# Substitutions in an antibody Fv against a RelE/ParE family toxin

The target is a type II toxin-antitoxin system RelE/ParE family toxin from Flavobacteriaceae.

Target sequence: MSFLMKFSNESKLDLIEANTYYLAVSQELSAKFKLDVSETIDRITMNPEHFLKRYRHIKIVFTKVFPFGVHYLVEGDTVFIQRIMHQKRLYQ

Starting Fv, numbered sequentially along each chain: VH: QVQLQESGPGLVKPSQTLSLTCSFSGFSFPTSFAAIGWIRQPSGKGLEWLAHINFDDDKNYNPSLKSRLTISKDTSKNQVSLKITSVTAADTAVYFCARELFLRDAFDSWGQGTLVTVSS VL: DIQMTQSTSSLSASVGDRVTITCRASQSINVALNWYQQKPGKAVKLLIYWASRLYSGVPSRFSGSGSGTDYTLTISSLQQEDFATYFCQQRFSGPPTFGQGTKLEIK

A model of the two together, with the target as the first chain:
Amino acid sequence: MSFLMKFSNESKLDLIEANTYYLAVSQELSAKFKLDVSETIDRITMNPEHFLKRYRHIKIVFTKVFPFGVHYLVEGDTVFIQRIMHQKRLYQ
Amino acid sequence: QVQLQESGPGLVKPSQTLSLTCSFSGFSFPTSFAAIGWIRQPSGKGLEWLAHINFDDDKNYNPSLKSRLTISKDTSKNQVSLKITSVTAADTAVYFCARELFLRDAFDSWGQGTLVTVSS
Amino acid sequence: DIQMTQSTSSLSASVGDRVTITCRASQSINVALNWYQQKPGKAVKLLIYWASRLYSGVPSRFSGSGSGTDYTLTISSLQQEDFATYFCQQRFSGPPTFGQGTKLEIK
Repeated sequence: MSFLMKFSNESKLDLIEANTYYLAVSQELSAKFKLDVSETIDRITMNPEHFLKRYRHIKIVFTKVFPFGVHYLVEGDTVFIQRIMHQKRLYQ
Repeated sequence: QVQLQESGPGLVKPSQTLSLTCSFSGFSFPTSFAAIGWIRQPSGKGLEWLAHINFDDDKNYNPSLKSRLTISKDTSKNQVSLKITSVTAADTAVYFCARELFLRDAFDSWGQGTLVTVSS
Repeated sequence: DIQMTQSTSSLSASVGDRVTITCRASQSINVALNWYQQKPGKAVKLLIYWASRLYSGVPSRFSGSGSGTDYTLTISSLQQEDFATYFCQQRFSGPPTFGQGTKLEIK
């Protein structure tokens, strides 16, 4: 997969906030959180046929271990990460 | 494709300031959630991390060298620069720039390195 | 600063061999350990991050393992292009630090 990846300002702040919370617990928990997000983004970029079916809509893929949704869209060869939100915040 | 390339003076006299530039392409630094760092390798020796600058302009330096190091970026030129003041022969090394991804805590893309020799 | 030690500075092996390179940290680094490959005149390549995660495009013959202070890189069936110097690197705390390297040479 050769999709380019771009993070919105909001998604970067989302990640910093969440990571700060987990880092305050431990370095290990912070590392596990970042890995879970990274692997979720990898899954998003591996399936271009799935993207094409949903191209006009923001999609949400959930992390496997932590309770976060990765909100994204695709334009051309680029995945735009829009938000990375805790599940309790999805109804806002 | 992500690419990084170092440029530097090749030869610098003792006590002068060494200036290095990292030019990069294939990603947008402001949107990358990454840092650009500098790592050096003296001949026949291991790798030593010097500094990095994050996408949000946060900077960190190797504590043993901090008083001599300045890192900066020029986002409009896709460049990151490092200055090392008061150089000695101990600063002779191959200098690498590399991208560090926040979500992997790893240097996933490196330049090929540039040799800097400090000599009279 | 966390010291990273690669006890073997040089290894000799033949194509097809299984090779294991070790790395020890001066304190627990909770799998915050990366492996890199360096060849003369070429860009350093990331192989493994978080002790065991294979970086995109790296051949599956490379694998990493370990926890706490002790980590290993394994090449399951050595290829001609794998003769290089291998570095471990911690990203747990303080400045990132590297092992001194293990040079893998043809026997």

All structures and binding effects described here are computed rather than measured.

## VH F33P

In CDR-H1, VH F33 rests against target F7, K12, L15 and I16. With proline in its place, predicted binding is improved relative to the start.

P33 touches only F7, and VH T31 loses its backbone hydrogen bond to that residue. However, VH F55 and D56 now reach target I16, and VL N30 hydrogen-bonds to target E28. The smaller ring may let neighboring residues settle closer. This becomes the working design.

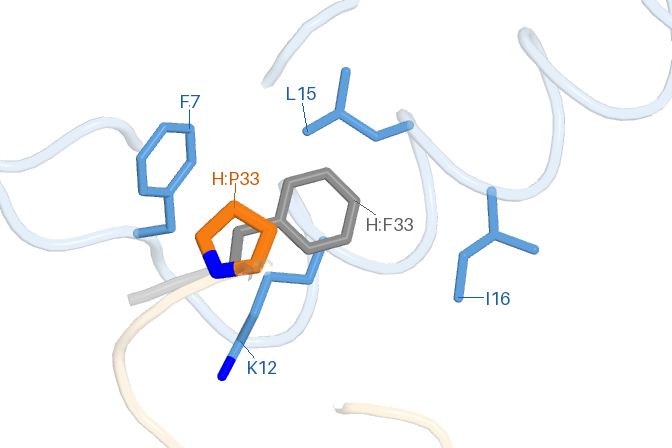
VH F33P near target F7, K12, L15 and I16, with the old side chain gray, the new one orange and target residues blue. These views use one predicted model apiece and draw its polar contacts as dashes; the description keeps to bonds found in a majority of the models.

## VH F102D

VH F102, in CDR-H3, contacts target L15, N19 and K34. In short, the prediction for aspartate here is far worse.

The complex cannot be modelled reliably. A short, charged group is probably a poor replacement for a ring lying against leucine and the hydrocarbon stem of lysine.

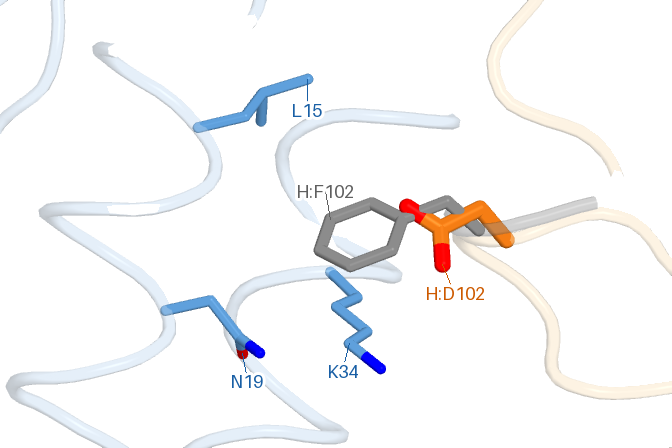
VH F102D beside target L15, N19 and K34.

## VH F102I

Isoleucine offers a branched, nonpolar alternative to the same ring against target L15, N19 and K34. Relative to the working design, predicted binding deteriorates sharply.

Again no dependable structure emerges. Hydrophobicity alone seems insufficient, suggesting that the ring's reach or flat shape matters. F102 stays.

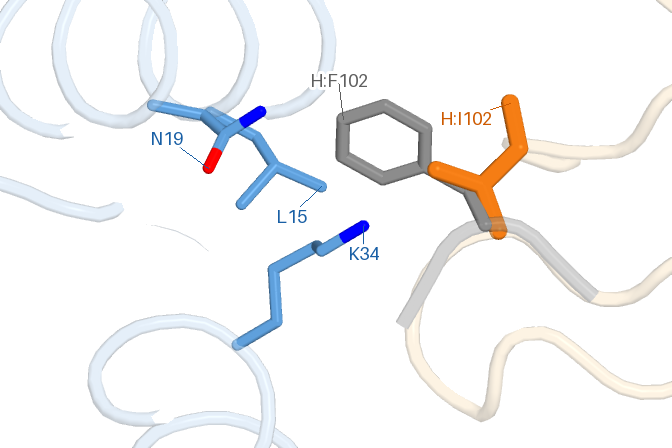
VH F102I beside target L15, N19 and K34.

## VL N30S

VL N30, in CDR-L1, touches target E28 and hydrogen-bonds to it. Serine here is predicted to strengthen binding.

The serine makes no consistent target contact, although the backbone of VH F29 gains a hydrogen bond to target K12. A smaller residue may ease the fit, but the local contacts do not explain the gain. N30S is carried forward.

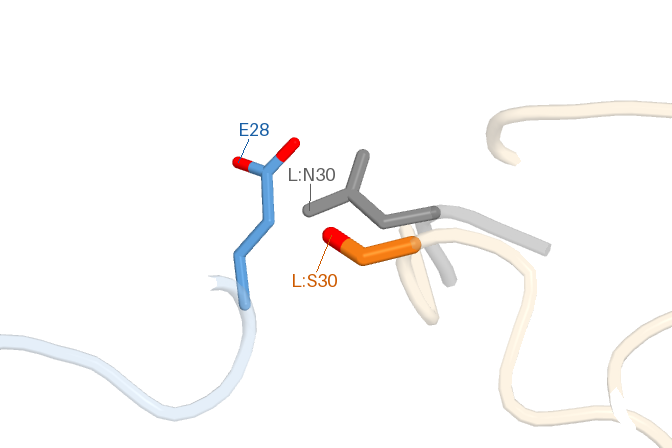
VL N30S beside target E28.

## VL R53E

In CDR-L2, VL R53 lies against target L35 and forms a salt bridge with E39. When glutamate is introduced, the modelled complex is weaker.

E53 sits near the acidic target residues E39 and D42. Repulsion and the lost bridge probably outweigh a new hydrogen bond from VL Y49 to D42. R53 is retained.

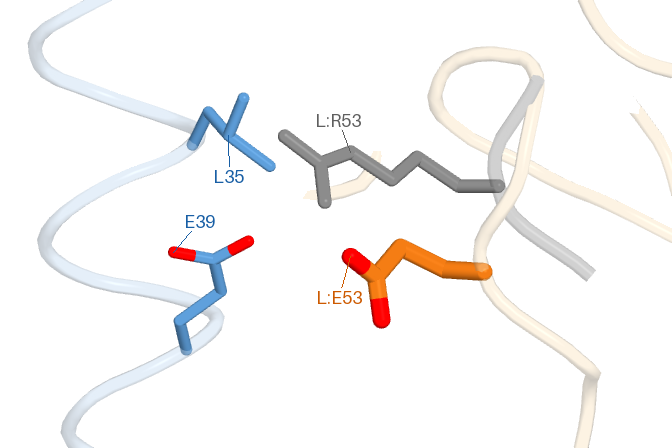
VL R53E beside target L35 and E39.

## VH F55Y

VH F55, in CDR-H2, leans on K12 and I16 of a target helix. Given tyrosine here, predicted binding drops.

Y55 keeps both contacts and adds a hydrogen bond to the K12 backbone, so the contacts leave the loss unexplained. Removing water from the hydroxyl may cost more than the bond returns. F55 stays.

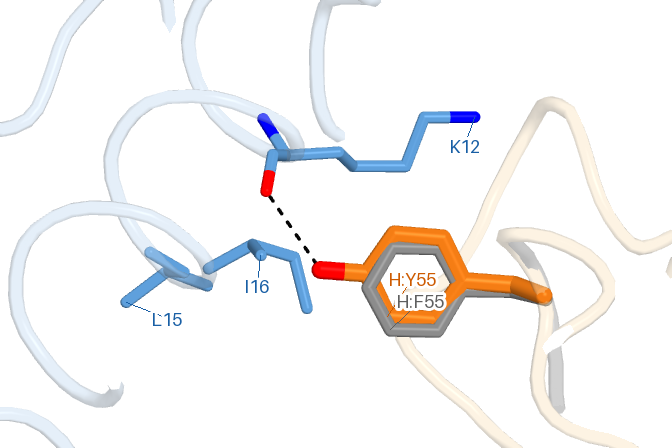
VH F55Y beside target K12, L15 and I16.

## VH L103D

VH L103, in CDR-H3, nestles against target L15, K34 and V37. With aspartate, computed binding is greatly weakened relative to the working design.

The binder's placement becomes uncertain. Burying a carboxylate against this largely nonpolar patch is probably costly, and the substitution is set aside.

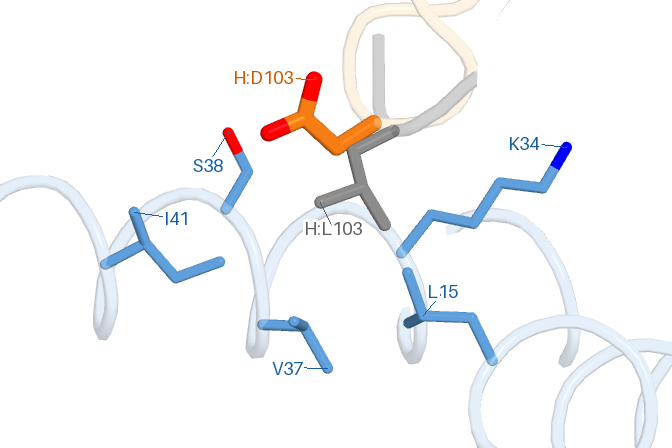
VH L103D overlaid on the earlier design's pose, with target L15, K34, V37, S38 and I41.

## VH P30S

VH P30, in CDR-H1, hydrogen-bonds to target K12 through its backbone. In a word, the prediction for serine is better.

S30 makes the same bond, so no new contact accounts for the gain. Releasing proline's constraint may let the loop relax. P30S joins the working design.

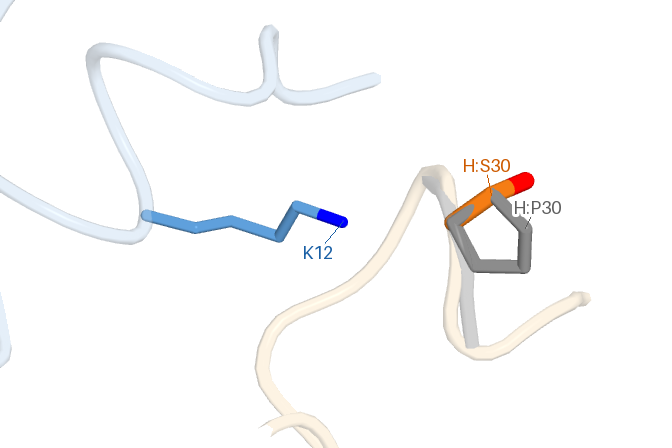
VH P30S beside target K12.

## VH L103Y and VH D105L

In CDR-H3, VH L103 touches target L15, K34 and V37, while VH D105 forms a salt bridge with K34. With tyrosine and leucine respectively, predicted binding improves.

Y103 contacts target F7, V37, S38 and I41, and L105 rests on K34. Elsewhere, VL Y49 hydrogen-bonds to target D42, VL W50 reaches K34, and VL F92 reaches target A31. Broader packing may compensate for the lost salt bridge, though neither substitution can be credited alone. Both are carried forward.

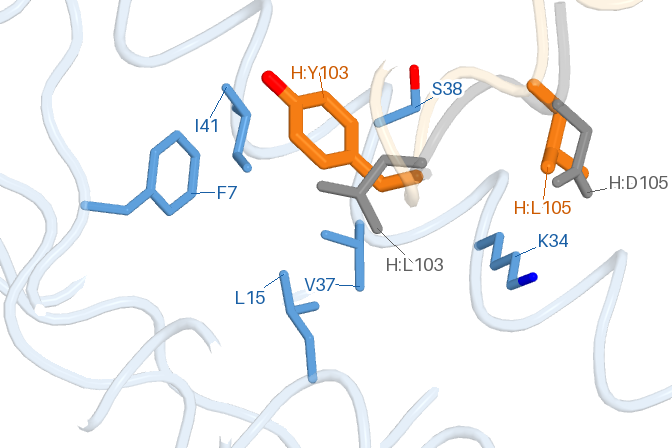
VH L103Y and D105L among target F7, L15, K34, V37, S38 and I41.

## VH S30E and VH L105E

The backbone of VH S30 bonds to target K12, and VH L105 touches target K34. Glutamate at both positions leaves predicted binding about as it is.

E30 preserves the backbone bond, while E105 keeps the K34 contact and adds a salt bridge. The cost of desolvating the charge may cancel that attraction. Neither substitution is adopted.

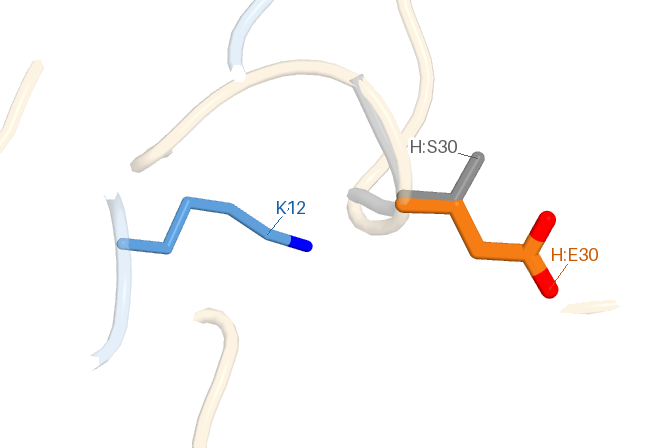
VH S30E beside target K12.

## VH F55I and VL F92T

VH F55 contacts target K12 and I16, while VL F92, in CDR-L3, covers target Q27, E28 and A31. When isoleucine and threonine are introduced, the modelled complex is much weaker.

I55 only grazes K12 and I16, and T92 scarcely reaches Q27. Lost aromatic packing is the likely cause, although the two effects cannot be separated. Both phenylalanines stay.

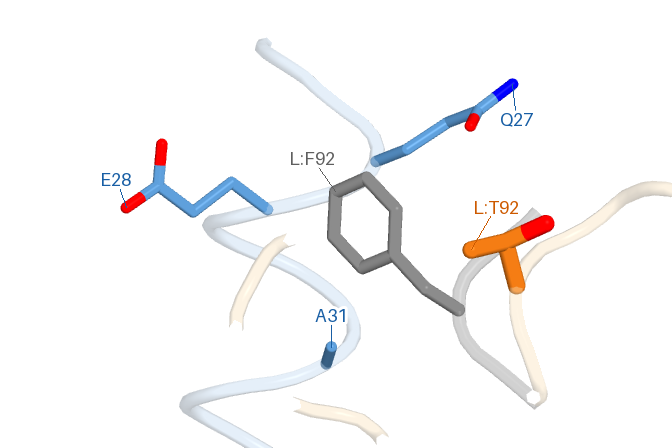
VL F92T beside target Q27, E28 and A31.

## VH F29Y

VH F29, in CDR-H1, makes a backbone hydrogen bond to target K12. Given tyrosine here, predicted binding stays roughly level.

Y29 keeps that bond. Because the contact runs through the main chain, an added hydroxyl probably has little to offer. The working design keeps F29.

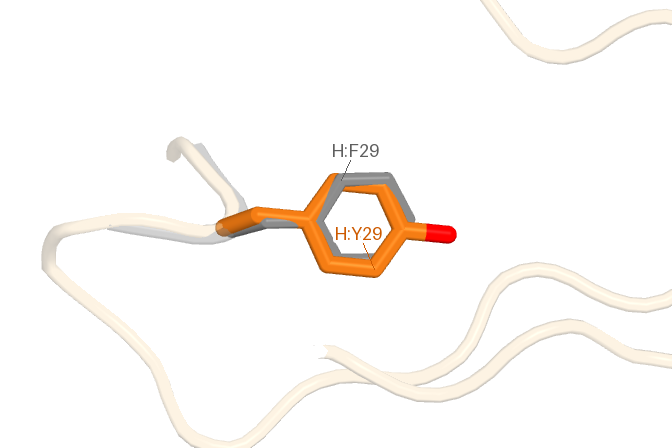
VH F29Y, with no target residue near enough to be drawn.

## VH R104Q

VH R104, in CDR-H3, forms a salt bridge with target D42. With glutamine, computed binding is severely weakened relative to the working design.

Q104 finds no lasting partner, and the binder shifts on the target. Arginine's length and positive charge appear to help anchor the complex, so R104 remains.

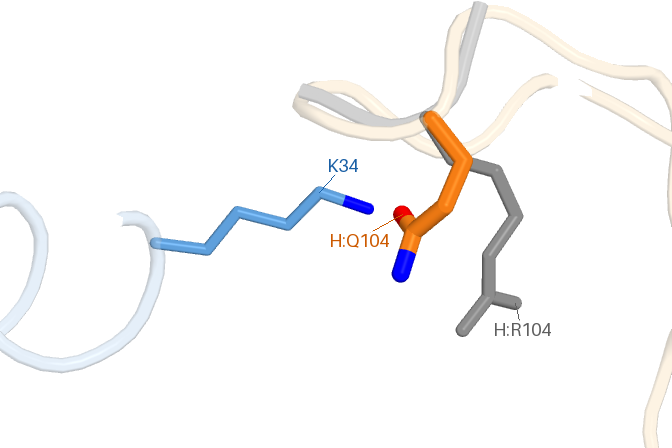
VH R104Q and target K34, with the old binder overlaid on the new pose.

## VL R53I

VL R53 now lies against target E39 and pairs with its charge. Put briefly, the prediction for isoleucine is far worse.

I53 merely brushes target L35 and E39, and VL F92 loses contact with target A31. Since acidic and nonpolar replacements both fare worse, the salt bridge probably matters. R53 stays.

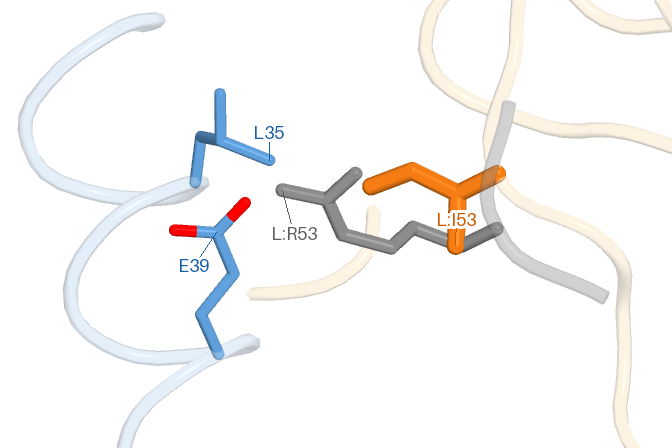
VL R53I beside target L35 and E39.

## VL W50V

VL W50, in CDR-L2, spans target A31, K34 and L35 and hydrogen-bonds to S38. With valine, predicted binding deteriorates.

V50 retains only L35, and VL F92 loses target Q27 and A31. VH L105 gains contacts with A31 and L35, but these apparently cannot replace the indole's broad face and hydrogen bond. W50 is kept.

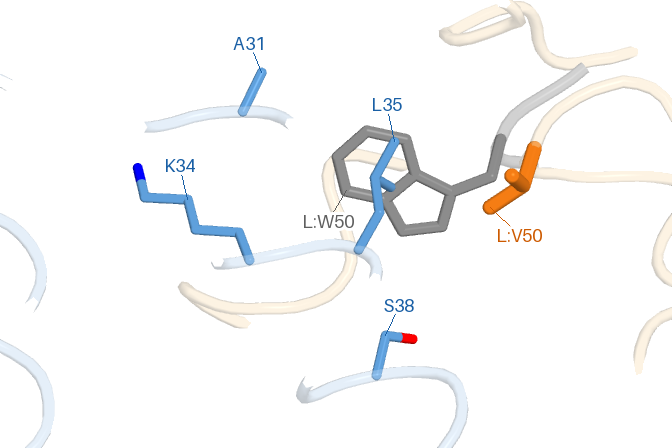
VL W50V beside target A31, K34, L35 and S38.

## VL S30R

VL S30 makes only glancing contact with target E28 and A31. Arginine here is predicted to weaken binding greatly.

No reliable arrangement is found, despite the opposite charge nearby. Together with serine's advantage over asparagine, this suggests that room is limited. Serine remains.

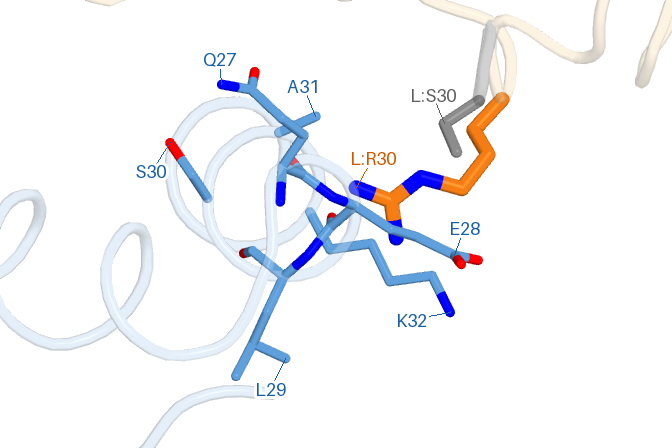
VL S30R overlaid on the earlier design's pose, with target residues Q27 through K32.

## VH Y103R and VH L105S

VH Y103 lies across target F7, V37, S38 and I41, and VH L105 touches target K34. When arginine and serine are introduced, the complex is expected to be far weaker.

The new contacts cannot be assigned with confidence. Charge at VH 103 may be unfavorable, as L103D suggests, but lost packing at VH 105 could also contribute. Neither substitution is kept.

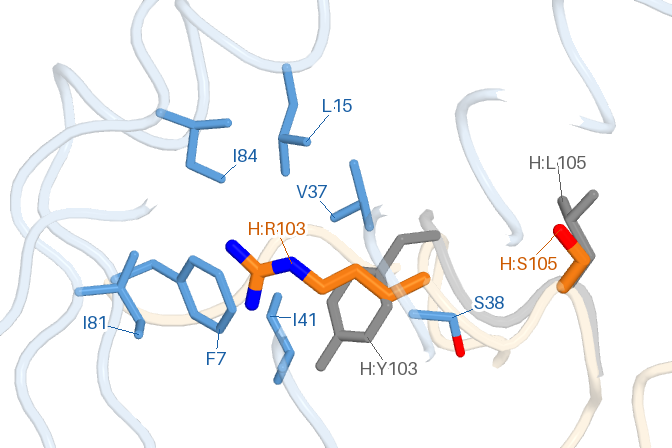
VH Y103R and L105S overlaid on the earlier design's pose, with target residues including F7, L15, V37, S38 and I41.

## VH S30E

VH S30, whose backbone bonds to target K12, is now changed on its own. Given glutamate, predicted binding stays about level.

The backbone bond persists, apparently with little help from the new side chain. This also suggests that VH L105E is roughly neutral in the earlier pair. The working design is unchanged.

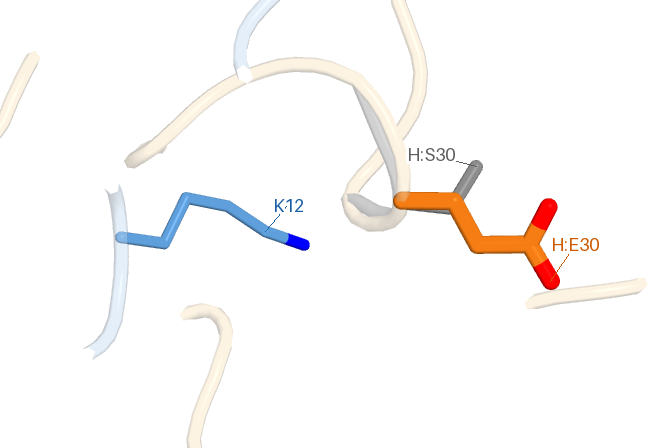
VH S30E beside target K12.

## The final design and the target's preferences

The best design carries VH P30S, F33P, L103Y and D105L, together with VL N30S. Its predicted binding is far better than that of the start, and its interface is modelled with confidence.

Final Fv: VH: QVQLQESGPGLVKPSQTLSLTCSFSGFSFSTSPAAIGWIRQPSGKGLEWLAHINFDDDKNYNPSLKSRLTISKDTSKNQVSLKITSVTAADTAVYFCARELFYRLAFDSWGQGTLVTVSS VL: DIQMTQSTSSLSASVGDRVTITCRASQSISVALNWYQQKPGKAVKLLIYWASRLYSGVPSRFSGSGSGTDYTLTISSLQQEDFATYFCQQRFSGPPTFGQGTKLEIK

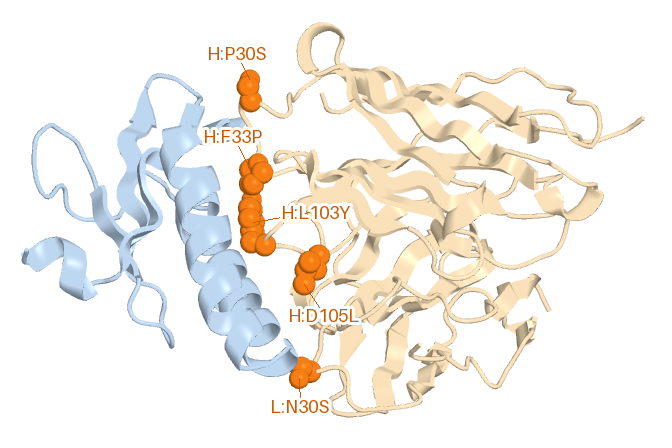
The whole final complex, with the target pale blue, the binder pale orange and side chains that differ from the start as orange spheres.

The predictions favor aromatic side chains against the target's helices. VH F102 covers target L15, I16, N19 and K34, VH Y103 reaches from the target's strand residue F7 to V37, S38 and I41, and VL W50 spans target A31, K34 and L35. Phenylalanine is preferred to tyrosine at VH 55. VL F92 adds packing, though its contribution is not isolated.

They also favor arginine at VH 104 and VL 53, opposite target D42 and E39 respectively. Compact residues suit VH 33 (proline) and VL 30 (serine). VH 29 and 30 bond to target K12 through their backbones and tolerate some variation, with serine preferred to proline at 30, while VH 105 appears to accept leucine or glutamate.

The changes the predictions discourage are charge at VH 103, loss of the rings at VH 102 and VL 50, removal of either arginine salt bridge, and a bulky residue at VL 30.